Minibinder design against a LAGLIDADG homing endonuclease domain protein

A methionine lies among the strands of this site, offering a flexible, nonpolar surface with aromatic and polar side chains around it. The target is a homing endonuclease LAGLIDADG domain-containing protein from a marine sediment metagenome, and the sequence may represent just one domain. All structures and binding outcomes here are predictions, with no experimental measurements behind them.

Target sequence: MRVIGVKGEERMNEADKRELANFLDTEGFIGITCVKKEHRFIPMMFIVNTEKPWLEGVKQKWGGTISPKKDRRPNWKRGWQWHIHGESLLYVLDAVRPYLKIKAEPCGLCRELQYRISHKVGVDHHNRLTPQERDTRAELHRKCKLLTAKGPRGEQLPLAEPKSQLSLPL

Starting binder, 74 residues: QSLADYFEMDDGMVFVLLDIYVSRLEKNGYMDEEEKERAKEAFVESGSTPESFVRMISEYLERHGLDFDLEFLD

Modelled complex:
Amino acid sequence: MRVIGVKGEERMNEADKRELANFLDTEGFIGITCVKKEHRFIPMMFIVNTEKPWLEGVKQKWGGTISPKKDRRPNWKRGWQWHIHGESLLYVLDAVRPYLKIKAEPCGLCRELQYRISHKVGVDHHNRLTPQERDTRAELHRKCKLLTAKGPRGEQLPLAEPKSQLSLPL
Amino acid sequence: QSLADYFEMDDGMVFVLLDIYVSRLEKNGYMDEEEKERAKEAFVESGSTPESFVRMISEYLERHGLDFDLEFLD
Repeated sequence: MRVIGVKGEERMNEADKRELANFLDTEGFIGITCVKKEHRFIPMMFIVNTEKPWLEGVKQKWGGTISPKKDRRPNWKRGWQWHIHGESLLYVLDAVRPYLKIKAEPCGLCRELQYRISHKVGVDHHNRLTPQERDTRAELHRKCKLLTAKGPRGEQLPLAEPKSQLSLPL
Repeated sequence: QSLADYFEMDDGMVFVLLDIYVSRLEKNGYMDEEEKERAKEAFVESGSTPESFVRMISEYLERHGLDFDLEFLD
């Protein structure tokens, strides 16, 4: 257990923030998705990895949830997913943003959306979004989607892969 | 019903959506902690697909007169 709260304020040191940022840049996803029918927009952060102990380390430091991912291919290792949502997500986005090298822009858009959700920006007395707020959130989603590349599992593209590691079977 | 098209989902996003929906249901008194954990377990055992997510969550929503357009709270 970390000695957090001797002064009650500091949760993570700078090394922990850099470590998570690097993990997100290489193995993670930061972005926005939507519920198409209602134009509801949802900020997301997750990391998928076959090494459960690495994700348990993230959970121990940052909170969140780890889920097993069922793999339908018989010879593949079981995957695991760490993710976080809500106000805890807002904290993590702010903590890692200065250290992201690849996903800083999606992180900024994701953070803005989570802030607006957490603070009920543009929510009327019937708990509905104003048209103006829906448009704002839709624009955050549109911008974020342009910045994120999709793999088969929604992973963002690895930008640090050296060319010497690429295989071109031609 | 093309329910996967109802949500912009992939394999990773569907786990986040499940957790958000069950957490909101719990916060508003429609699930307790044990029901939430059982729903997560059942989702994994069902193959963790967008279709199973929608089927499972639709049952809870319909039971309580809710729909998928819930305001998300953290």

The binder's first helix lies across the target's strands, where binder Met13, Val16 and Leu17 all meet target Met44. The loop before this helix pairs its backbone with target Cys34 and Lys36. Each step makes one or more replacements in the template, the best design so far.

Step 1. L73Y, in the binder's C-terminal loop, comes out about level in the prediction. Leu73 only grazes target Lys120, and the tyrosine finds no lasting partner. The binder shifts and its Asp19 stops resting against target His85, at little apparent cost. The template is unchanged.

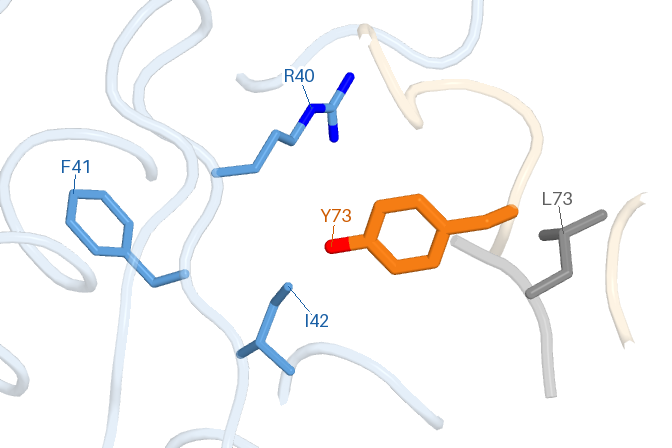
L73Y near target Arg40, Phe41 and Ile42, with the old side chain in gray, the new one in orange and target residues in blue. Only one of the repeated predictions is pictured each time, with dashes for its possible hydrogen bonds; the discussion ignores those that don't recur across predictions.

Step 2. G12V, in the first helix, is predicted to diminish binding sharply. Gly12 hydrogen-bonds through its backbone to target Gln81, whereas the valine variant cannot be placed reliably on the target. A branched side chain probably does not fit where the helix approaches so closely. Glycine stays.

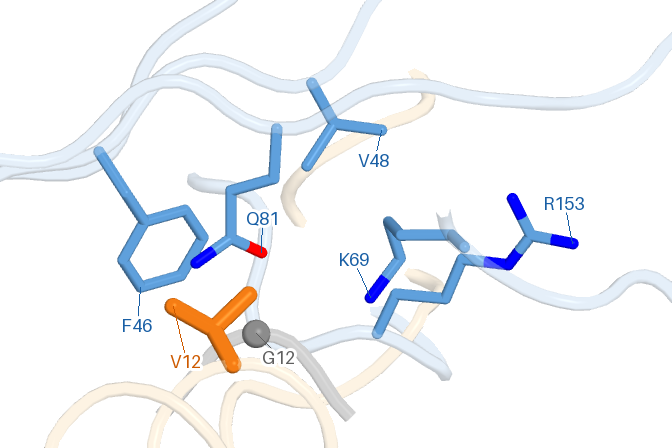
G12V laid onto the earlier pose, with target Phe46, Val48, Lys69, Gln81 and Arg153.

Step 3. E8I/D19S/D74E falls far behind in the prediction and is dropped. No dependable binding arrangement emerges. In the template, loop residue Glu8 hydrogen-bonds to target Thr33, Cys34 and His141 and forms a salt bridge with Lys145. Asp19, on the first helix, hydrogen-bonds to target Thr65, His83 and His85, while terminal Asp74 has no regular partner. Removing the carboxylates at 8 and 19 is a plausible cause, though their effects cannot be separated.

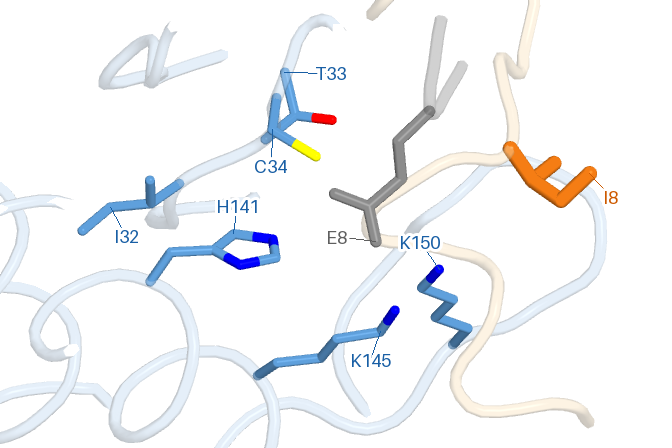
E8I laid onto the earlier pose, with target Ile32, Thr33, Cys34, His141, Lys145 and Lys150.

Step 4. With E71I, in the C-terminal loop, the design comes out behind in the prediction. Glu71 lies against target Arg40 and forms a salt bridge with it, but isoleucine, which cannot pair with a charge, loses touch with the target. The binder moves, bringing its Asp69 into a salt bridge with target Lys36 and its Leu73 against target Arg40. These apparently do not compensate, and Glu71 is kept.

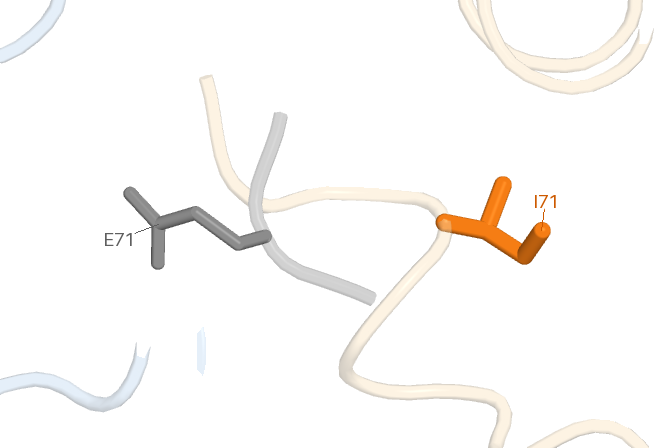
E71I, with no target residue near enough to be drawn.

Step 5. M9R/F15M/K40R is predicted to boost binding. Loop position 9 has no sustained contact before or after. On the first helix, Phe15 touches target Ser67 and His83, while the slimmer methionine keeps only Ser67. On the second, arginine settles against target Thr65, which Lys40 merely brushed. The binder shifts so that its Val44 reaches target Lys70 and its Asp19 loses its hydrogen bonds to Thr65 and His85. Better seating of the second helix may contribute, but no single replacement can be credited. This becomes the template.

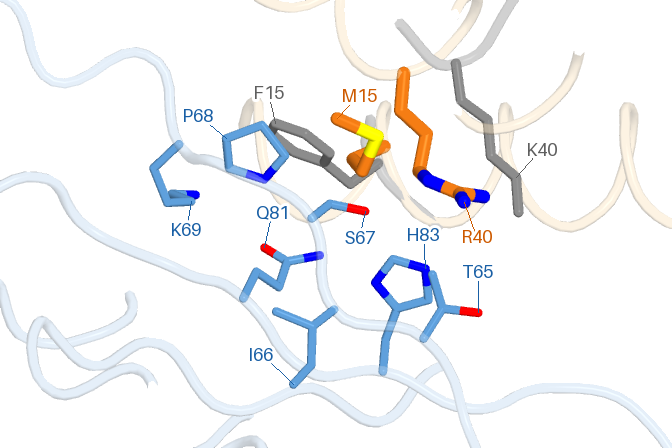
F15M and K40R with target Thr65, Ile66, Ser67, Pro68, Lys69, Gln81 and His83.

Step 6. M15F/E26K/R40K comes out far behind in the prediction and is discarded. Phe15 regains target His83, Lys40 again hardly reaches Thr65, and binder Asp19 recovers its hydrogen bonds to Thr65 and His85. Position 26, in the first helix, has no stable target contact with either charge. The result fits a preference for Met15 and Arg40, but the charge reversal at 26 could also matter, and the contacts do not explain so large a drop.

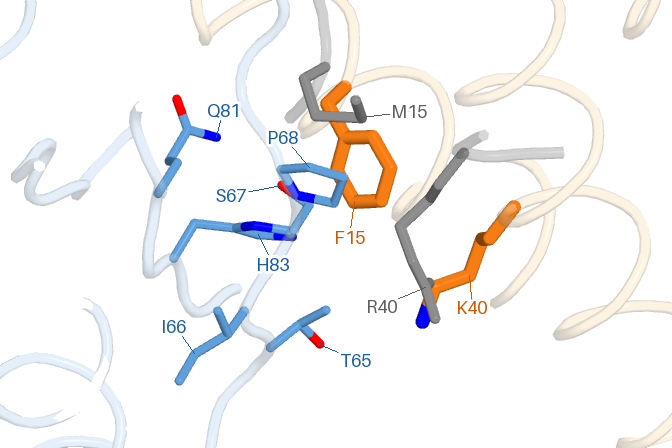
M15F and R40K with target Thr65, Ile66, Ser67, Pro68, Gln81 and His83.

Step 7. M15L/I20L/G47T is predicted to diminish binding. Leu15 adds target Gln81 to its Ser67 contact, Leu20 rests on His85 as isoleucine did, and loop residue Thr47 makes a backbone hydrogen bond to Lys70, which glycine only skimmed. As the binder repositions, its Arg40 leaves target Thr65 and its Asp19 trades a hydrogen bond to His83 for one to Thr65. Those losses may outweigh the gains. The template stands.

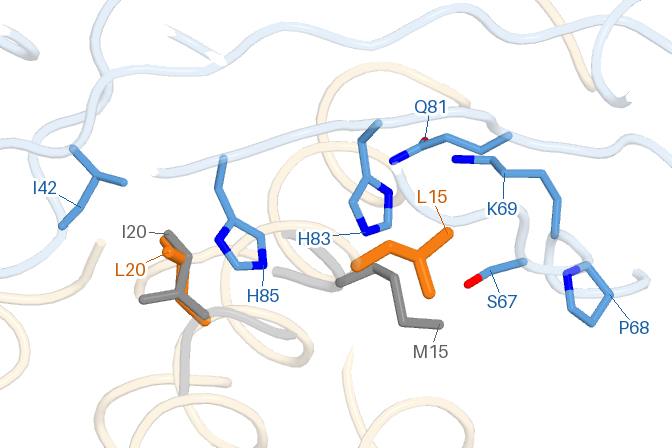
M15L and I20L with target Ile42, Ser67, Pro68, Lys69, Gln81, His83 and His85.

Step 8. For D11Q/I20T/L73W, the prediction puts the variant far behind, and it is set aside. Its placement on the target is unreliable. In the template, first-helix residues Asp11 and Ile20 respectively form a salt bridge with target Lys69 and cover His85, while Leu73 now sits against Ile42. The lost charge, the smaller and more polar threonine, or the bulky tryptophan could each be responsible.

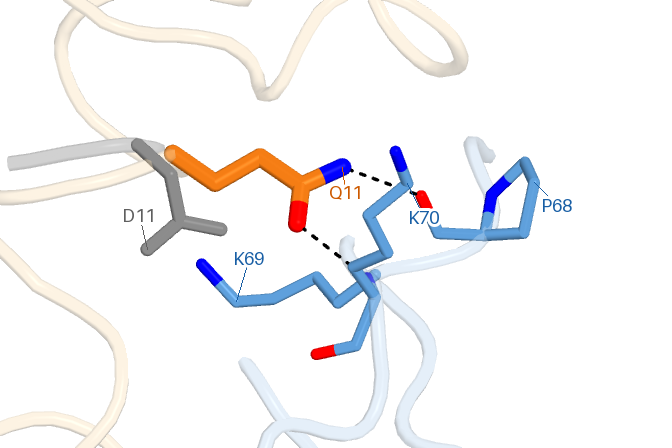
D11Q with target Pro68, Lys69 and Lys70.

Step 9. E8Q/L17R/E45D is predicted to diminish binding greatly, and again no credible complex forms. In this template, Glu8 only lightly touches target Thr33 and Cys34, and second-helix Glu45 has no consistent contact. Leu17, however, nestles against target Val35, Ile42 and Met44. A charged arginine in that nonpolar patch is the likeliest problem, although it is not tested alone. None of these replacements is kept.

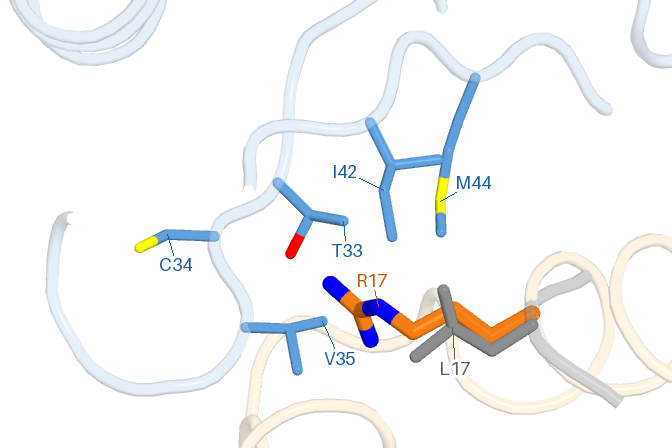
L17R laid onto the earlier pose, with target Thr33, Cys34, Val35, Ile42 and Met44.

Step 10. V44A, in the second helix, comes out ahead in the prediction. Valine contacts target Pro68 and Lys70, and alanine contacts Pro68 and Lys69. Binder Met15 now also reaches target Lys69 and Gln81, and Glu8 hydrogen-bonds to His141, although Met13 leaves target Phe46 and Leu17 leaves Met44. The smaller side chain, which also suits a helix better, may let the binder settle more comfortably against this edge of the site. Ala44 joins the template.

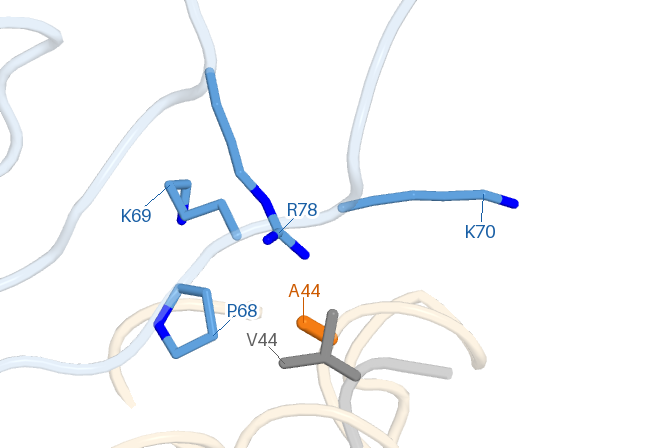
V44A with target Pro68, Lys69, Lys70 and Arg78.

Step 11. D10S/M13Q/L73F trails far behind in the prediction and is not retained. Loop residue Asp10 has a salt bridge to target Lys150, whereas serine just brushes Phe46. Met13 fits against target Phe29, Thr33 and Met44, while the more polar glutamine meets Met44 and Phe46. Phe73 preserves leucine's contact with Ile42. The binder shifts, breaking the backbone pairing of its Tyr6 with target Lys36 and the hydrogen bond from its Glu8 to Thr33. The damage plausibly involves both the loop and the helix.

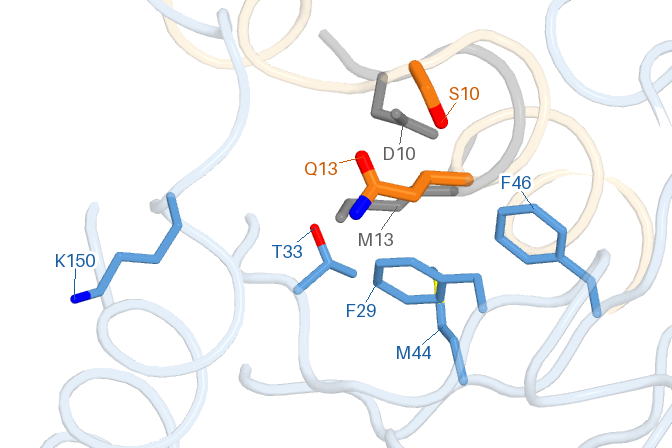
M13Q and D10S with target Phe29, Thr33, Met44, Phe46 and Lys150.

Step 12. A4E/M13Q/S48L is predicted to diminish binding. Loop positions 4 and 48, previously free of the target, gain a salt bridge with Arg73 and a contact with Pro162, respectively. Gln13 hydrogen-bonds to target Thr33 and keeps Met44, but again lacks Phe29. In the shifted complex, binder Tyr6 loses its pairing with Lys36, and Glu8 its hydrogen bonds to Thr33 and His141. New peripheral contacts seem a poor exchange for these, and the template stays.

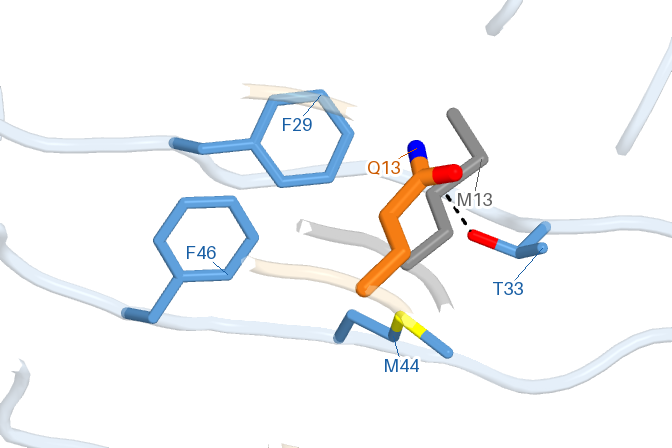
M13Q with target Phe29, Thr33, Met44 and Phe46.

Step 13. R9L comes out behind in the prediction. Arg9 holds no steady contact, while leucine lies against target Thr33. The binder moves, its Glu8 and Leu17 both lose their interactions with Thr33, and its Tyr6 unpairs from Lys36. A nonpolar side chain here may draw the loop out of position by competing for Thr33. Arginine remains.

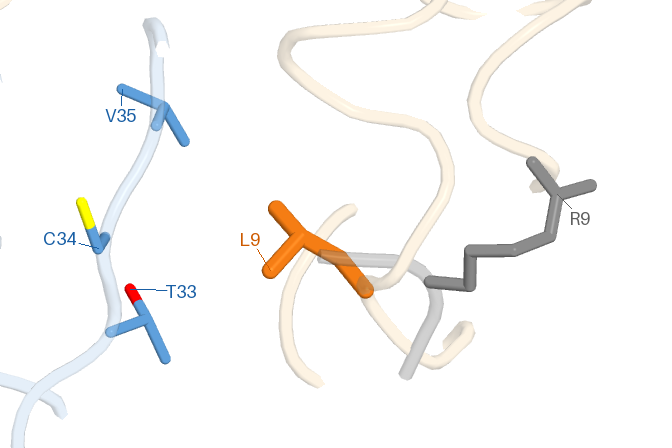
R9L with target Thr33, Cys34 and Val35.

Step 14. L70N, in the C-terminal loop, leaves predicted binding about the same. Leu70 touches target Glu38, but asparagine has no persistent partner. Binder Leu17 also loses target Thr33, and Glu71 loses its salt bridge to target Arg40. That bridge therefore looks dispensable here, so its loss may not fully explain step 4. The template keeps leucine.

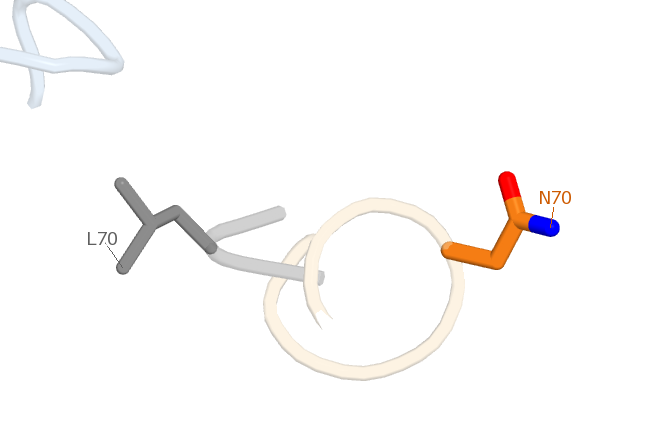
L70N, with no target residue close enough to appear.

Step 15. E8Y is predicted to diminish binding. Glutamate hydrogen-bonds to target Thr33 and His141 and pairs with the charge of Lys145, while tyrosine makes no lasting contact. The binder shifts, its Tyr6 unpairs from Lys36, its Leu17 leaves Thr33 and Ile42, and its Arg9 approaches the like-charged target Arg72. This lone replacement suggests that the carboxylate helps position the loop. Glu8 is retained.

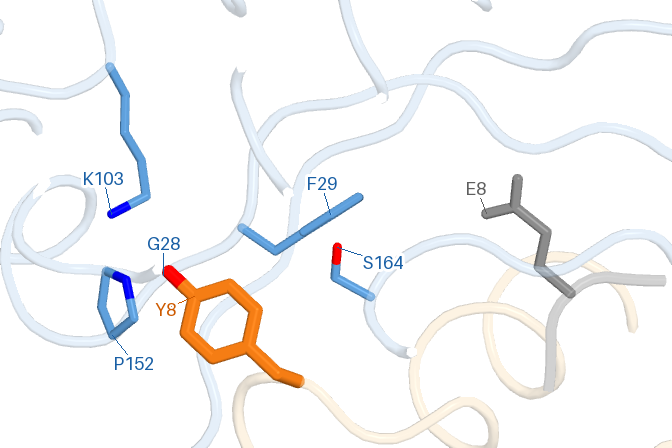
E8Y with target Gly28, Phe29, Lys103, Pro152 and Ser164.

The best design is the template from step 10, carrying M9R/F15M/K40R/V44A. It comes out far ahead of the starting binder in the prediction, with a confidently modelled interface.

Final binder: QSLADYFERDDGMVMVLLDIYVSRLEKNGYMDEEEKERAREAFAESGSTPESFVRMISEYLERHGLDFDLEFLD

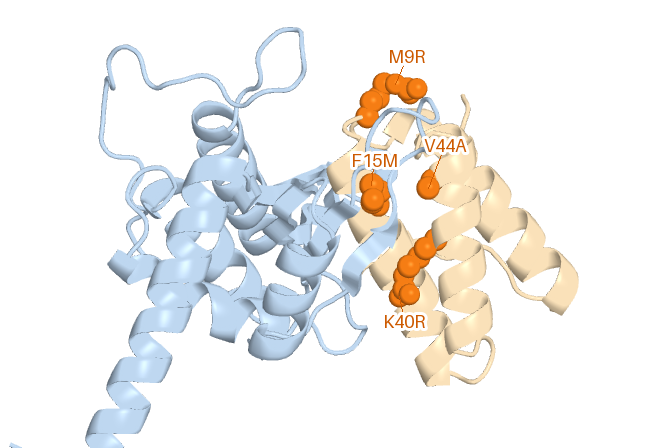
The final complex, with the target in pale blue, the binder in pale orange and side chains that differ from the start as orange spheres.

For this target, the predictions favor a first helix with glycine at 12, close to target Gln81, and nonpolar side chains at 13, 16 and 17 over Phe29, Thr33, Ile42 and Met44. Binder Asp19 and Ile20 meet the patch formed by target Thr65, His83 and His85. Ahead of the helix, they favor Glu8 facing target Thr33, His141 and Lys145, with the backbone of binder Tyr6 paired to Lys36. Further acidic residues complement the basic rim: binder Asp10 with target Lys150, Asp11 with Lys69, Glu41 and Glu45 with Arg78, and Glu71 and Asp74 with Arg40. On the second helix, alanine is preferred to valine at 44, beside target Pro68. Binder Met15 and Arg40 are supported only as part of a combination.

The predictions argue against bulk at binder position 12, tyrosine at 8, leucine at 9 and isoleucine at 71. Polar or charged residues at 13 and 17 also look unfavorable, though they appear only alongside other replacements. Positions 70 and 73 tolerate some change, but new contacts at the periphery are not favored when they come at the expense of the loop's hold on target Thr33 and Lys36.